Substitutions in a nanobody directed at GlcG

The target is the GlcG protein from Alphaproteobacteria, or possibly one domain of it. The site considered here is a largely nonpolar surface of helices and adjoining loops, with a few polar and charged side chains.

Target sequence: MVALATATQIAQTAFTEGEKHGVTVMSVVVTDAGGHIRLAMRSDSQGIFGVDTATGKARTALGFNRTSLHLSKIFTDPCAVAAITAATGGAFVPLGGGVVVQQDGVTVGAAAVSGGLPDVDEAIIVAAVEAAGLTVLR

Starting binder, a nanobody (VHH) of 118 residues: EVQLVESGGGLVQPGRSLTLSCAASGFNDGMIIDGWYRQAPGKQRELVAAIFGRFTYYADSVKGRFTISRDNAKNSIYLQMNSLRPEDTALYYCARFIVHEDKLIPVWGQGTQVTVSS

Here is the predicted structure of the unmutated complex.
């Protein structure tokens, strides 16, 4: 659904937006509507789990049709997080920075940033998705 | 108010089976995550099994022996425990986590004792 060229634009814009927020070490992941990675980019100096975390944020947003920041404010009980993380096979990452990507009200993929504070990661990826002419499911 | 009441615990011999039941009452609208937890004396509470929609989870120590299920019509959660071992001796809790109106509401039962001994 989201084309590689569009995913590349989202990722490149996300790094530019990150600089505006002082976030220069980050990963960006864009998935298709099934949650499969279309593109992943990681800063040279970020640790290897940056892509894994961003992927989890994107898939979590997609799986619940909510931003991963919104989910982080809902899922505060450690036992609840443990149960759903376990039931989803480790796929549940309720940390801000992951969003559902839509075109004309239709989900075409998901995108996420991992590198800064949760609110900042979300702001970066929202700006990047919107700059590509797509919308974020809020 | 949501309440959970466990039943079905008891004293059994190794190798036997038990079915734990958890009757839920009160409001249950929203996204529902259910789980069974257990706590042995001197140990921390551990997740035994969980169910969320079509997804299930089992701890490695019980996989293949225990089965979690949910009956939405009876608003009940079950844990079928087969081939019980002394290591399964614990106080078993059911828990329900309800996401409704952007709030998570944790609900815990009071627990039912399972003792496996010769």
């Amino acid at each position: 659904m989201v084309a590689l060229a569009t995913a590349t634009q989202i990722a490149q814009t996300a790094f530019t937006e990150g600089e505006k927020h002082g976030v220069t070490v980050m990963s960006v992941v864009v998935t298709d509507a099934g949650g499969h990675i279309r593109l992943a980019m990681r800063s040279d100096s970020q640790g290897i789990f940056g892509v894994d975390t961003a992927t989890g944020k994107a898939r979590t947003a997609l799986g619940f049709n909510r931003t991963s920041l919104h989910l982080s404010k809902i899922f505060t009980d450690p036992c609840a997080v443990a149960a759903i993380t376990a039931a989803t096979g480790g796929a549940f990452v309720p940390l801000g920075g992951g969003v559902v990507v839509q075109q004309d009200g239709v989900t075409v993929g998901a995108a996420a940033v991992s590198g800064g504070l949760p609110d900042v990661d979300e702001a970066i990826i929202v700006a990047a998705v919107e700059a590509a002419g797509l919308t974020v499911l809020r | 108010e949501v309440q959970l009441v466990e039943s079905g615990g008891g004293l059994v011999q190794p190798g036997r089976s038990l079915t734990l039941s958890c009757a839920a009452s009160g409001f249950n609208d929203g996204m529902i995550i259910d789980g069974w937890y257990r706590q042995a004396p001197g140990k921390q509470r551990e997740l035994v099994a969980a169910i969320f929609g079509r997804f299930t989870y089992y701890a490695d120590s019980v996989k293949g022996r225990f089965t979690i299920s949910r009956d939405n019509a009876k608003n009940s959660i079950y844990l079928q425990m087969n081939s019980l071992r002394p290591e399964d001796t614990a106080l078993y809790y059911c828990a329900r986590f309800i996401v409704h109106e952007d709030k998570l509401i944790p609900v815990w039962g009071q627990g039912t004792q399972v003792t496996v001994s010769s």

Numbering runs sequentially along each chain and follows no antibody scheme. The target's helices supply Gly63, Phe64, His70, Ile74, Cys79, Ala80, Ala82, Ala83, Ile84, Ala86, Ala87 and Thr88 to the site, and its loops add Asn65, Arg66, Phe75 and Asp77.

All structures and effects on binding are computed, not measured. Each candidate carries a substitution in the binder and is compared with the reference, the best design so far. The first reference is the starting nanobody, which cannot be placed on the target with confidence.

1. How would you rate Met31→Tyr, in CDR1, for predicted affinity: positive, negative or null? Negative, most likely. A flexible, sulfur-containing side chain gives way to a larger, rigid ring bearing a hydroxyl. Neither version has a dependable position on the target, so no contact explains the decline. The starting design remains the reference.

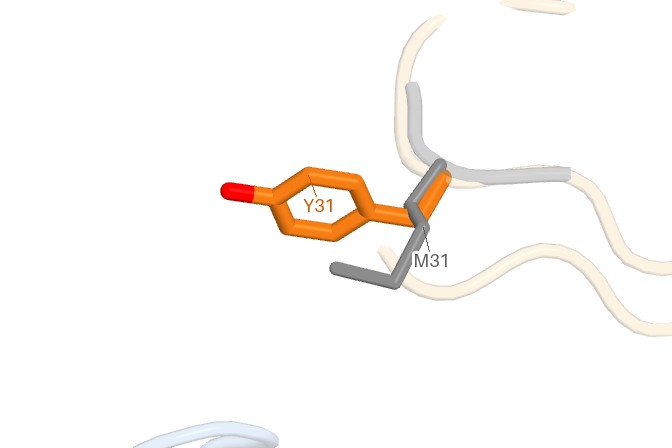
Met31→Tyr, with the old binder laid onto the new pose, shows the old side chain in gray and the new in orange, while target residues, blue in close-ups, are too distant to be drawn. In every panel, a dashed line is a polar contact in that particular model; the text counts only contacts that most of the models share.

2. Is it true, as my colleague thinks, that the Asp29→Phe candidate is predicted to bind more poorly than the reference? Yes, the prediction agrees with your colleague. This CDR1 position trades a small, negatively charged side chain for a hydrophobic ring. Such a ring generally helps only if it can be buried, and the placement is too uncertain to show whether it is. Asp29 stays.

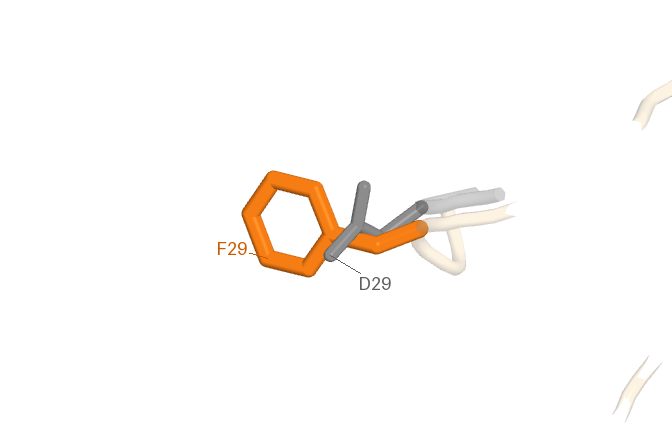
Asp29→Phe is shown with the old binder superimposed on the new pose and no target residue near enough to draw.

3. If the Met31→Leu candidate were made, would it lose grip on the target? Yes, its grip is expected to loosen. Leucine keeps this CDR1 position nonpolar but is branched and less adaptable than methionine. Shape could matter, although there are no reliable contacts against which to test that idea. The reference is unchanged.

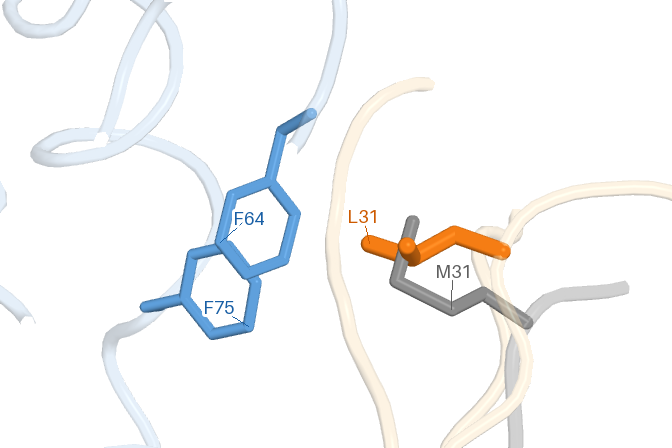
Met31→Leu is shown with the target's Phe64 and Phe75.

4. With Phe97→Ser, in CDR3, does the binder become less sticky toward the target? Yes, it is predicted to be less sticky. Serine replaces a broad aromatic surface with a small polar group. Lost hydrophobic packing is a plausible cause, but neither complex is defined well enough to confirm it. Phe97 is kept.

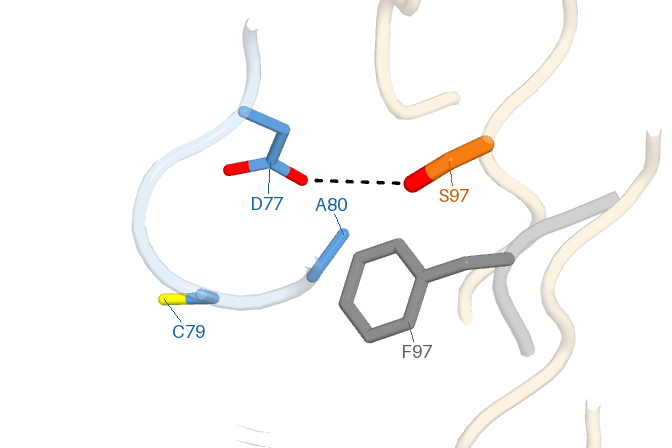
Phe97→Ser is shown with the target's Asp77, Cys79 and Ala80.

5. Should Phe97→His be classed as affinity-enhancing, affinity-reducing or neutral? Affinity-reducing, by prediction. Histidine retains a flat ring at this CDR3 position, though a smaller and more polar one. The binding geometry is still unresolved, but the result suggests that a ring alone cannot stand in for phenylalanine. The substitution is dropped.

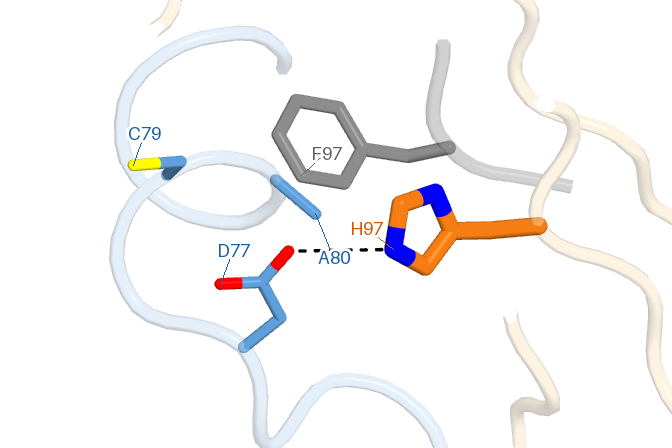
Phe97→His appears beside target residues Asp77, Cys79 and Ala80.

6. Is Tyr57→Phe, in CDR2, positive, negative or null for computed affinity? Negative, most likely. Only the hydroxyl is removed, and with it the side chain's ability to form hydrogen bonds with water or protein. No partner for that group can be identified while the binder's position is in doubt. Tyr57 stays.

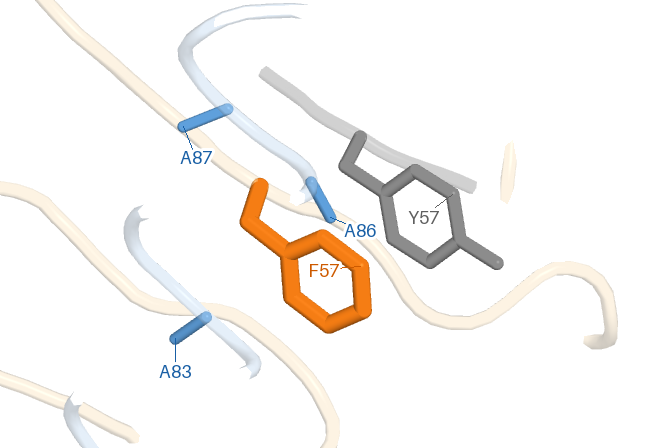
Tyr57→Phe is shown with the target's Ala83, Ala86 and Ala87.

7. My colleague thinks that the Val99→Glu candidate binds more poorly than the reference; do you agree? Yes, weaker binding is predicted. A compact, nonpolar CDR3 residue becomes longer and negatively charged. Taking a carboxylate out of water is costly, which may contribute, but neither design offers trustworthy contacts. Val99 is retained.

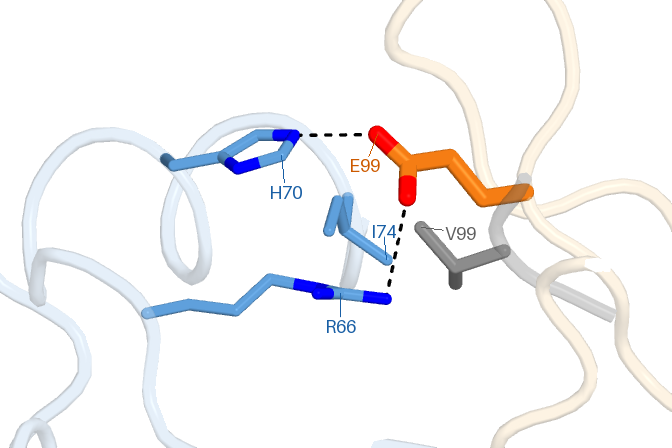
Val99→Glu is shown with the target's Arg66, His70 and Ile74, the old binder overlaid on the new pose.

8. Would the binder lose grip on the target with Phe97→Ile? Yes, its modelled grip loosens. Isoleucine is hydrophobic, but branched and smaller than phenylalanine. Taken with serine and histidine, it suggests that this CDR3 position prefers a side chain that is at once large, flat and nonpolar. That inference rests on chemistry, since the placement remains uncertain. Phe97 stays.

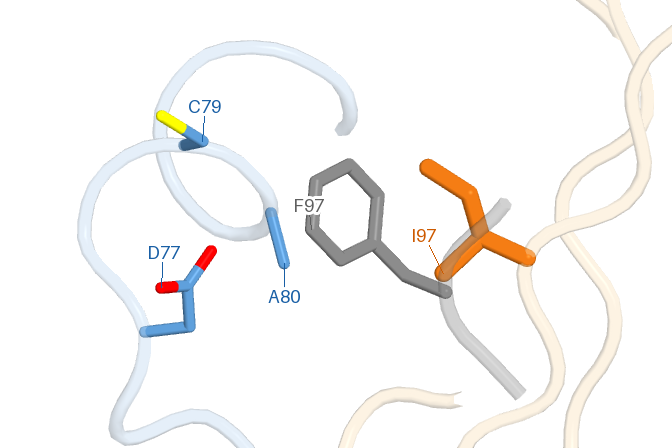
Phe97→Ile is drawn with Asp77, Cys79 and Ala80 of the target.

9. Can you tell me whether Pro106→His makes the binder less sticky toward the target? Yes, less sticky, according to the calculation. Proline restricts the backbone, so histidine may leave the end of CDR3 more mobile. There is no settled interface before or after to account for the result. The starting design is still the reference.

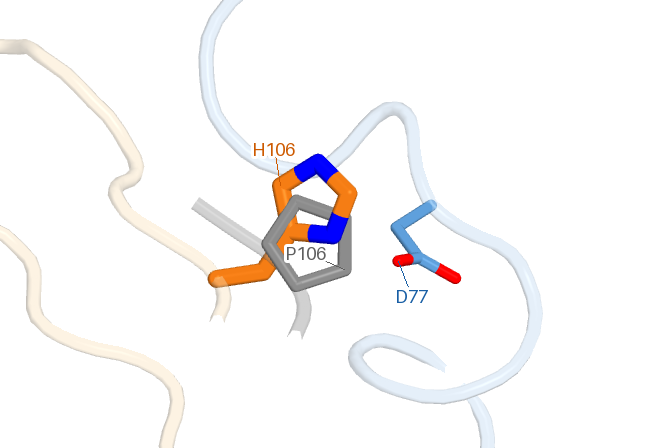
Pro106→His is shown with the target's Asp77.

10. How would you classify Gly53→Gln, in CDR2: affinity-enhancing, affinity-reducing or neutral? It is predicted to be affinity-enhancing. The binder now takes a defined position on the target, yet Gln53 makes no consistent contact there, so direct interaction does not explain the gain. Glycine allows unusual backbone freedom, and replacing it may steady the loop in a suitable shape. This candidate becomes the reference.

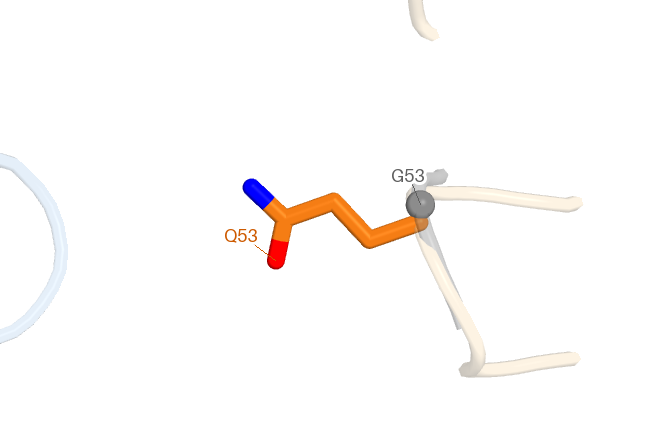
Gly53→Gln is shown with no target residue close enough to draw.

11. Would you rate Ile33→Glu, in CDR1, as positive, negative or null for predicted affinity? Strongly negative, most likely. In the reference, Ile33 rests against the target's Phe75, Ala83 and Ile84. With glutamate, the binder can no longer be placed reliably. Those nonpolar side chains offer nothing to compensate a buried charge, which probably explains the loss. Ile33 is kept.

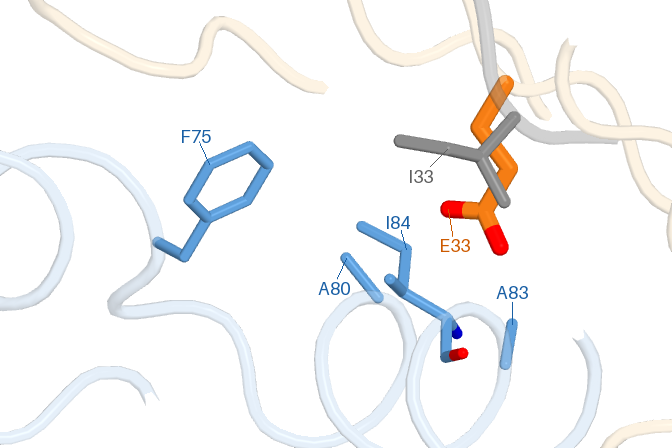
Ile33→Glu is shown with the target's Phe75, Ala80, Ala83 and Ile84.

12. Does the Ile33→Trp candidate bind more poorly than the reference, as my colleague suspects? Yes, it is predicted to bind far more poorly. Isoleucine's packing against the target's Phe75, Ala83 and Ile84 again gives way to an uncertain complex. Tryptophan is largely hydrophobic but much bulkier, so the two results at this position suggest limits on both size and polarity. The reference stands.

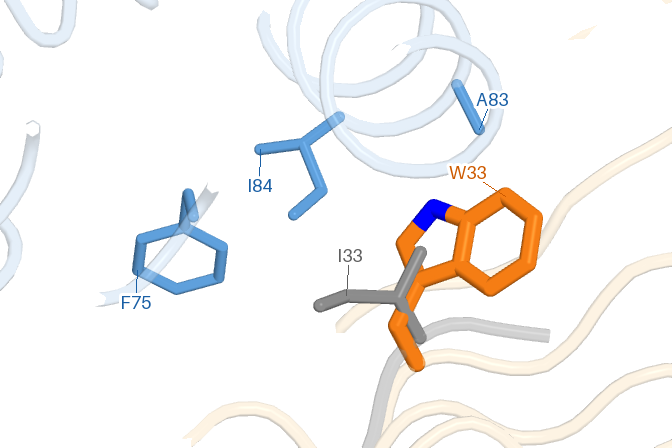
Ile33→Trp appears with target residues Phe75, Ala83 and Ile84.

13. If Met31→Tyr were made in the present reference, would the binder lose grip? No, its grip is expected to tighten greatly. Met31 lies against the target's Phe64; tyrosine keeps that contact, now ring against ring, and adds a hydrogen bond to the target's Asn65. The binder's CDR3 contacts shift too: Val99 gains packing with target Phe64, and Glu101 gains a backbone hydrogen bond to target Arg66. Meanwhile, binder Asp102 loses its salt bridge to that arginine, and binder Leu104 leaves target Ile74. The same substitution was unfavorable in candidate 1, and the backgrounds differ only at position 53. Perhaps Gln53 establishes an arrangement in which tyrosine can reach its partners. The new reference carries Met31→Tyr/Gly53→Gln.

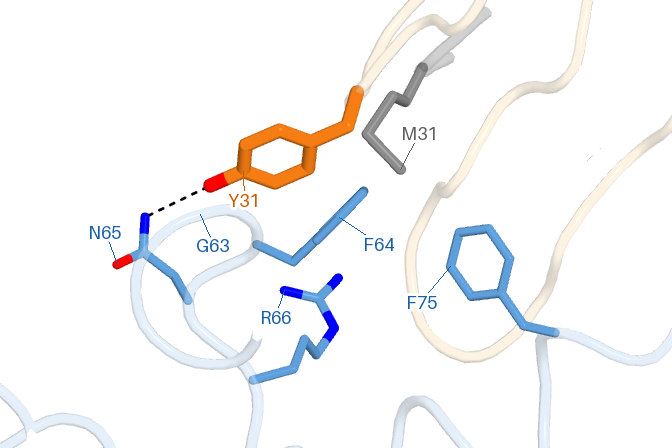
Met31→Tyr is shown with the target's Gly63, Phe64, Asn65, Arg66 and Phe75.

14. With Leu104→Tyr, in CDR3, does the binder become less sticky toward the target? Yes, it is predicted to be much less sticky. Leu104 nestles against the target's Phe75 and Ala80, whereas the tyrosine candidate has no well-defined binding position. A longer, rigid side chain with a polar tip may not fit the nonpolar space that leucine fills. Leu104 stays.

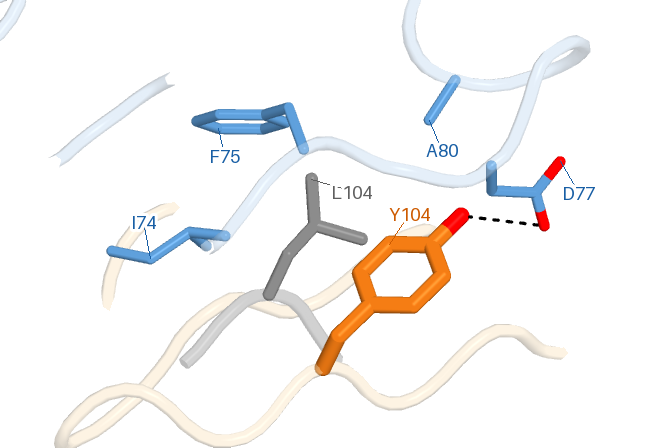
Leu104→Tyr is drawn with the target's Ile74, Phe75, Asp77 and Ala80.

15. Is Phe55→Arg, in CDR2, affinity-enhancing, affinity-reducing or neutral? Affinity-enhancing, as computed. Phe55 touches the target's Ala87, while arginine lies against both Ala87 and Thr88. Elsewhere, binder Leu104 regains its contact with target Ile74. Arg55 forms no salt bridge to the target, so the benefit may come from its reach: the long chain can pack while its charged end stays in water. The substitution is carried forward.

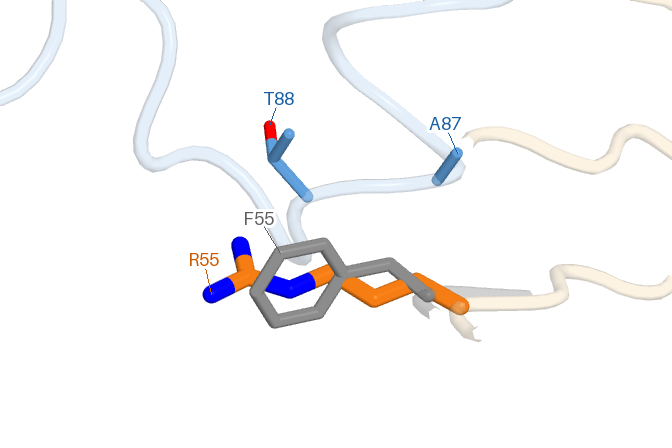
Phe55→Arg is shown with the target's Ala87 and Thr88.

The best design overall carries Met31→Tyr/Gly53→Gln/Phe55→Arg. It is predicted to bind far better than the starting nanobody, and its interface is modelled with confidence.

Final sequence: EVQLVESGGGLVQPGRSLTLSCAASGFNDGYIIDGWYRQAPGKQRELVAAIFQRRTYYADSVKGRFTISRDNAKNSIYLQMNSLRPEDTALYYCARFIVHEDKLIPVWGQGTQVTVSS

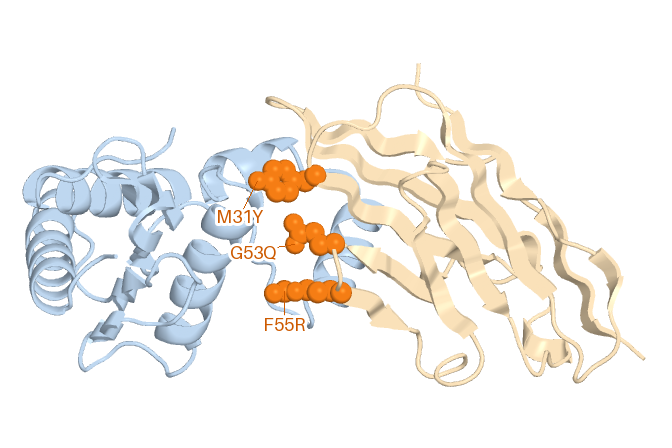
The whole final complex shows the target in pale blue and the binder in pale orange, with side chains that differ from the start as orange spheres.

For this target, the predictions favor closely fitted nonpolar packing supported by hydrogen bonds. The binder's Tyr31, Phe52 and Val99 gather around target Phe64, while its Ile33, Val99 and Leu104 meet target Phe75. Binder Phe97 covers target Cys79 and Ala80. The framework residues Tyr37 and Trp108 also lie against that cysteine, with Tyr37 hydrogen-bonding to its backbone. In CDR2, Ala50, Phe52, Tyr57 and Arg55 contact the target's Ala83, Ile84, Ala86 and Ala87, respectively. Further hydrogen bonds join binder Tyr31, Glu101 and Asp102 to target Asn65, Arg66 and His70, in that order.

Among the side chains compared, the predictions favor medium-sized aliphatic residues at binder positions 33 and 104, phenylalanine at 97, valine at 99 and the long arginine at 55. They favor glutamine over glycine at 53 and, with that glutamine present, tyrosine at 31. Asp29, Tyr57 and Pro106 are each preferred to the one alternative tried, though these comparisons, like those at 97 and 99, come from uncertain complexes. The changes to avoid most are charge or extra bulk at 33 and a large, polar-tipped ring at 104, where the binder meets the nonpolar surface around the target's Phe75.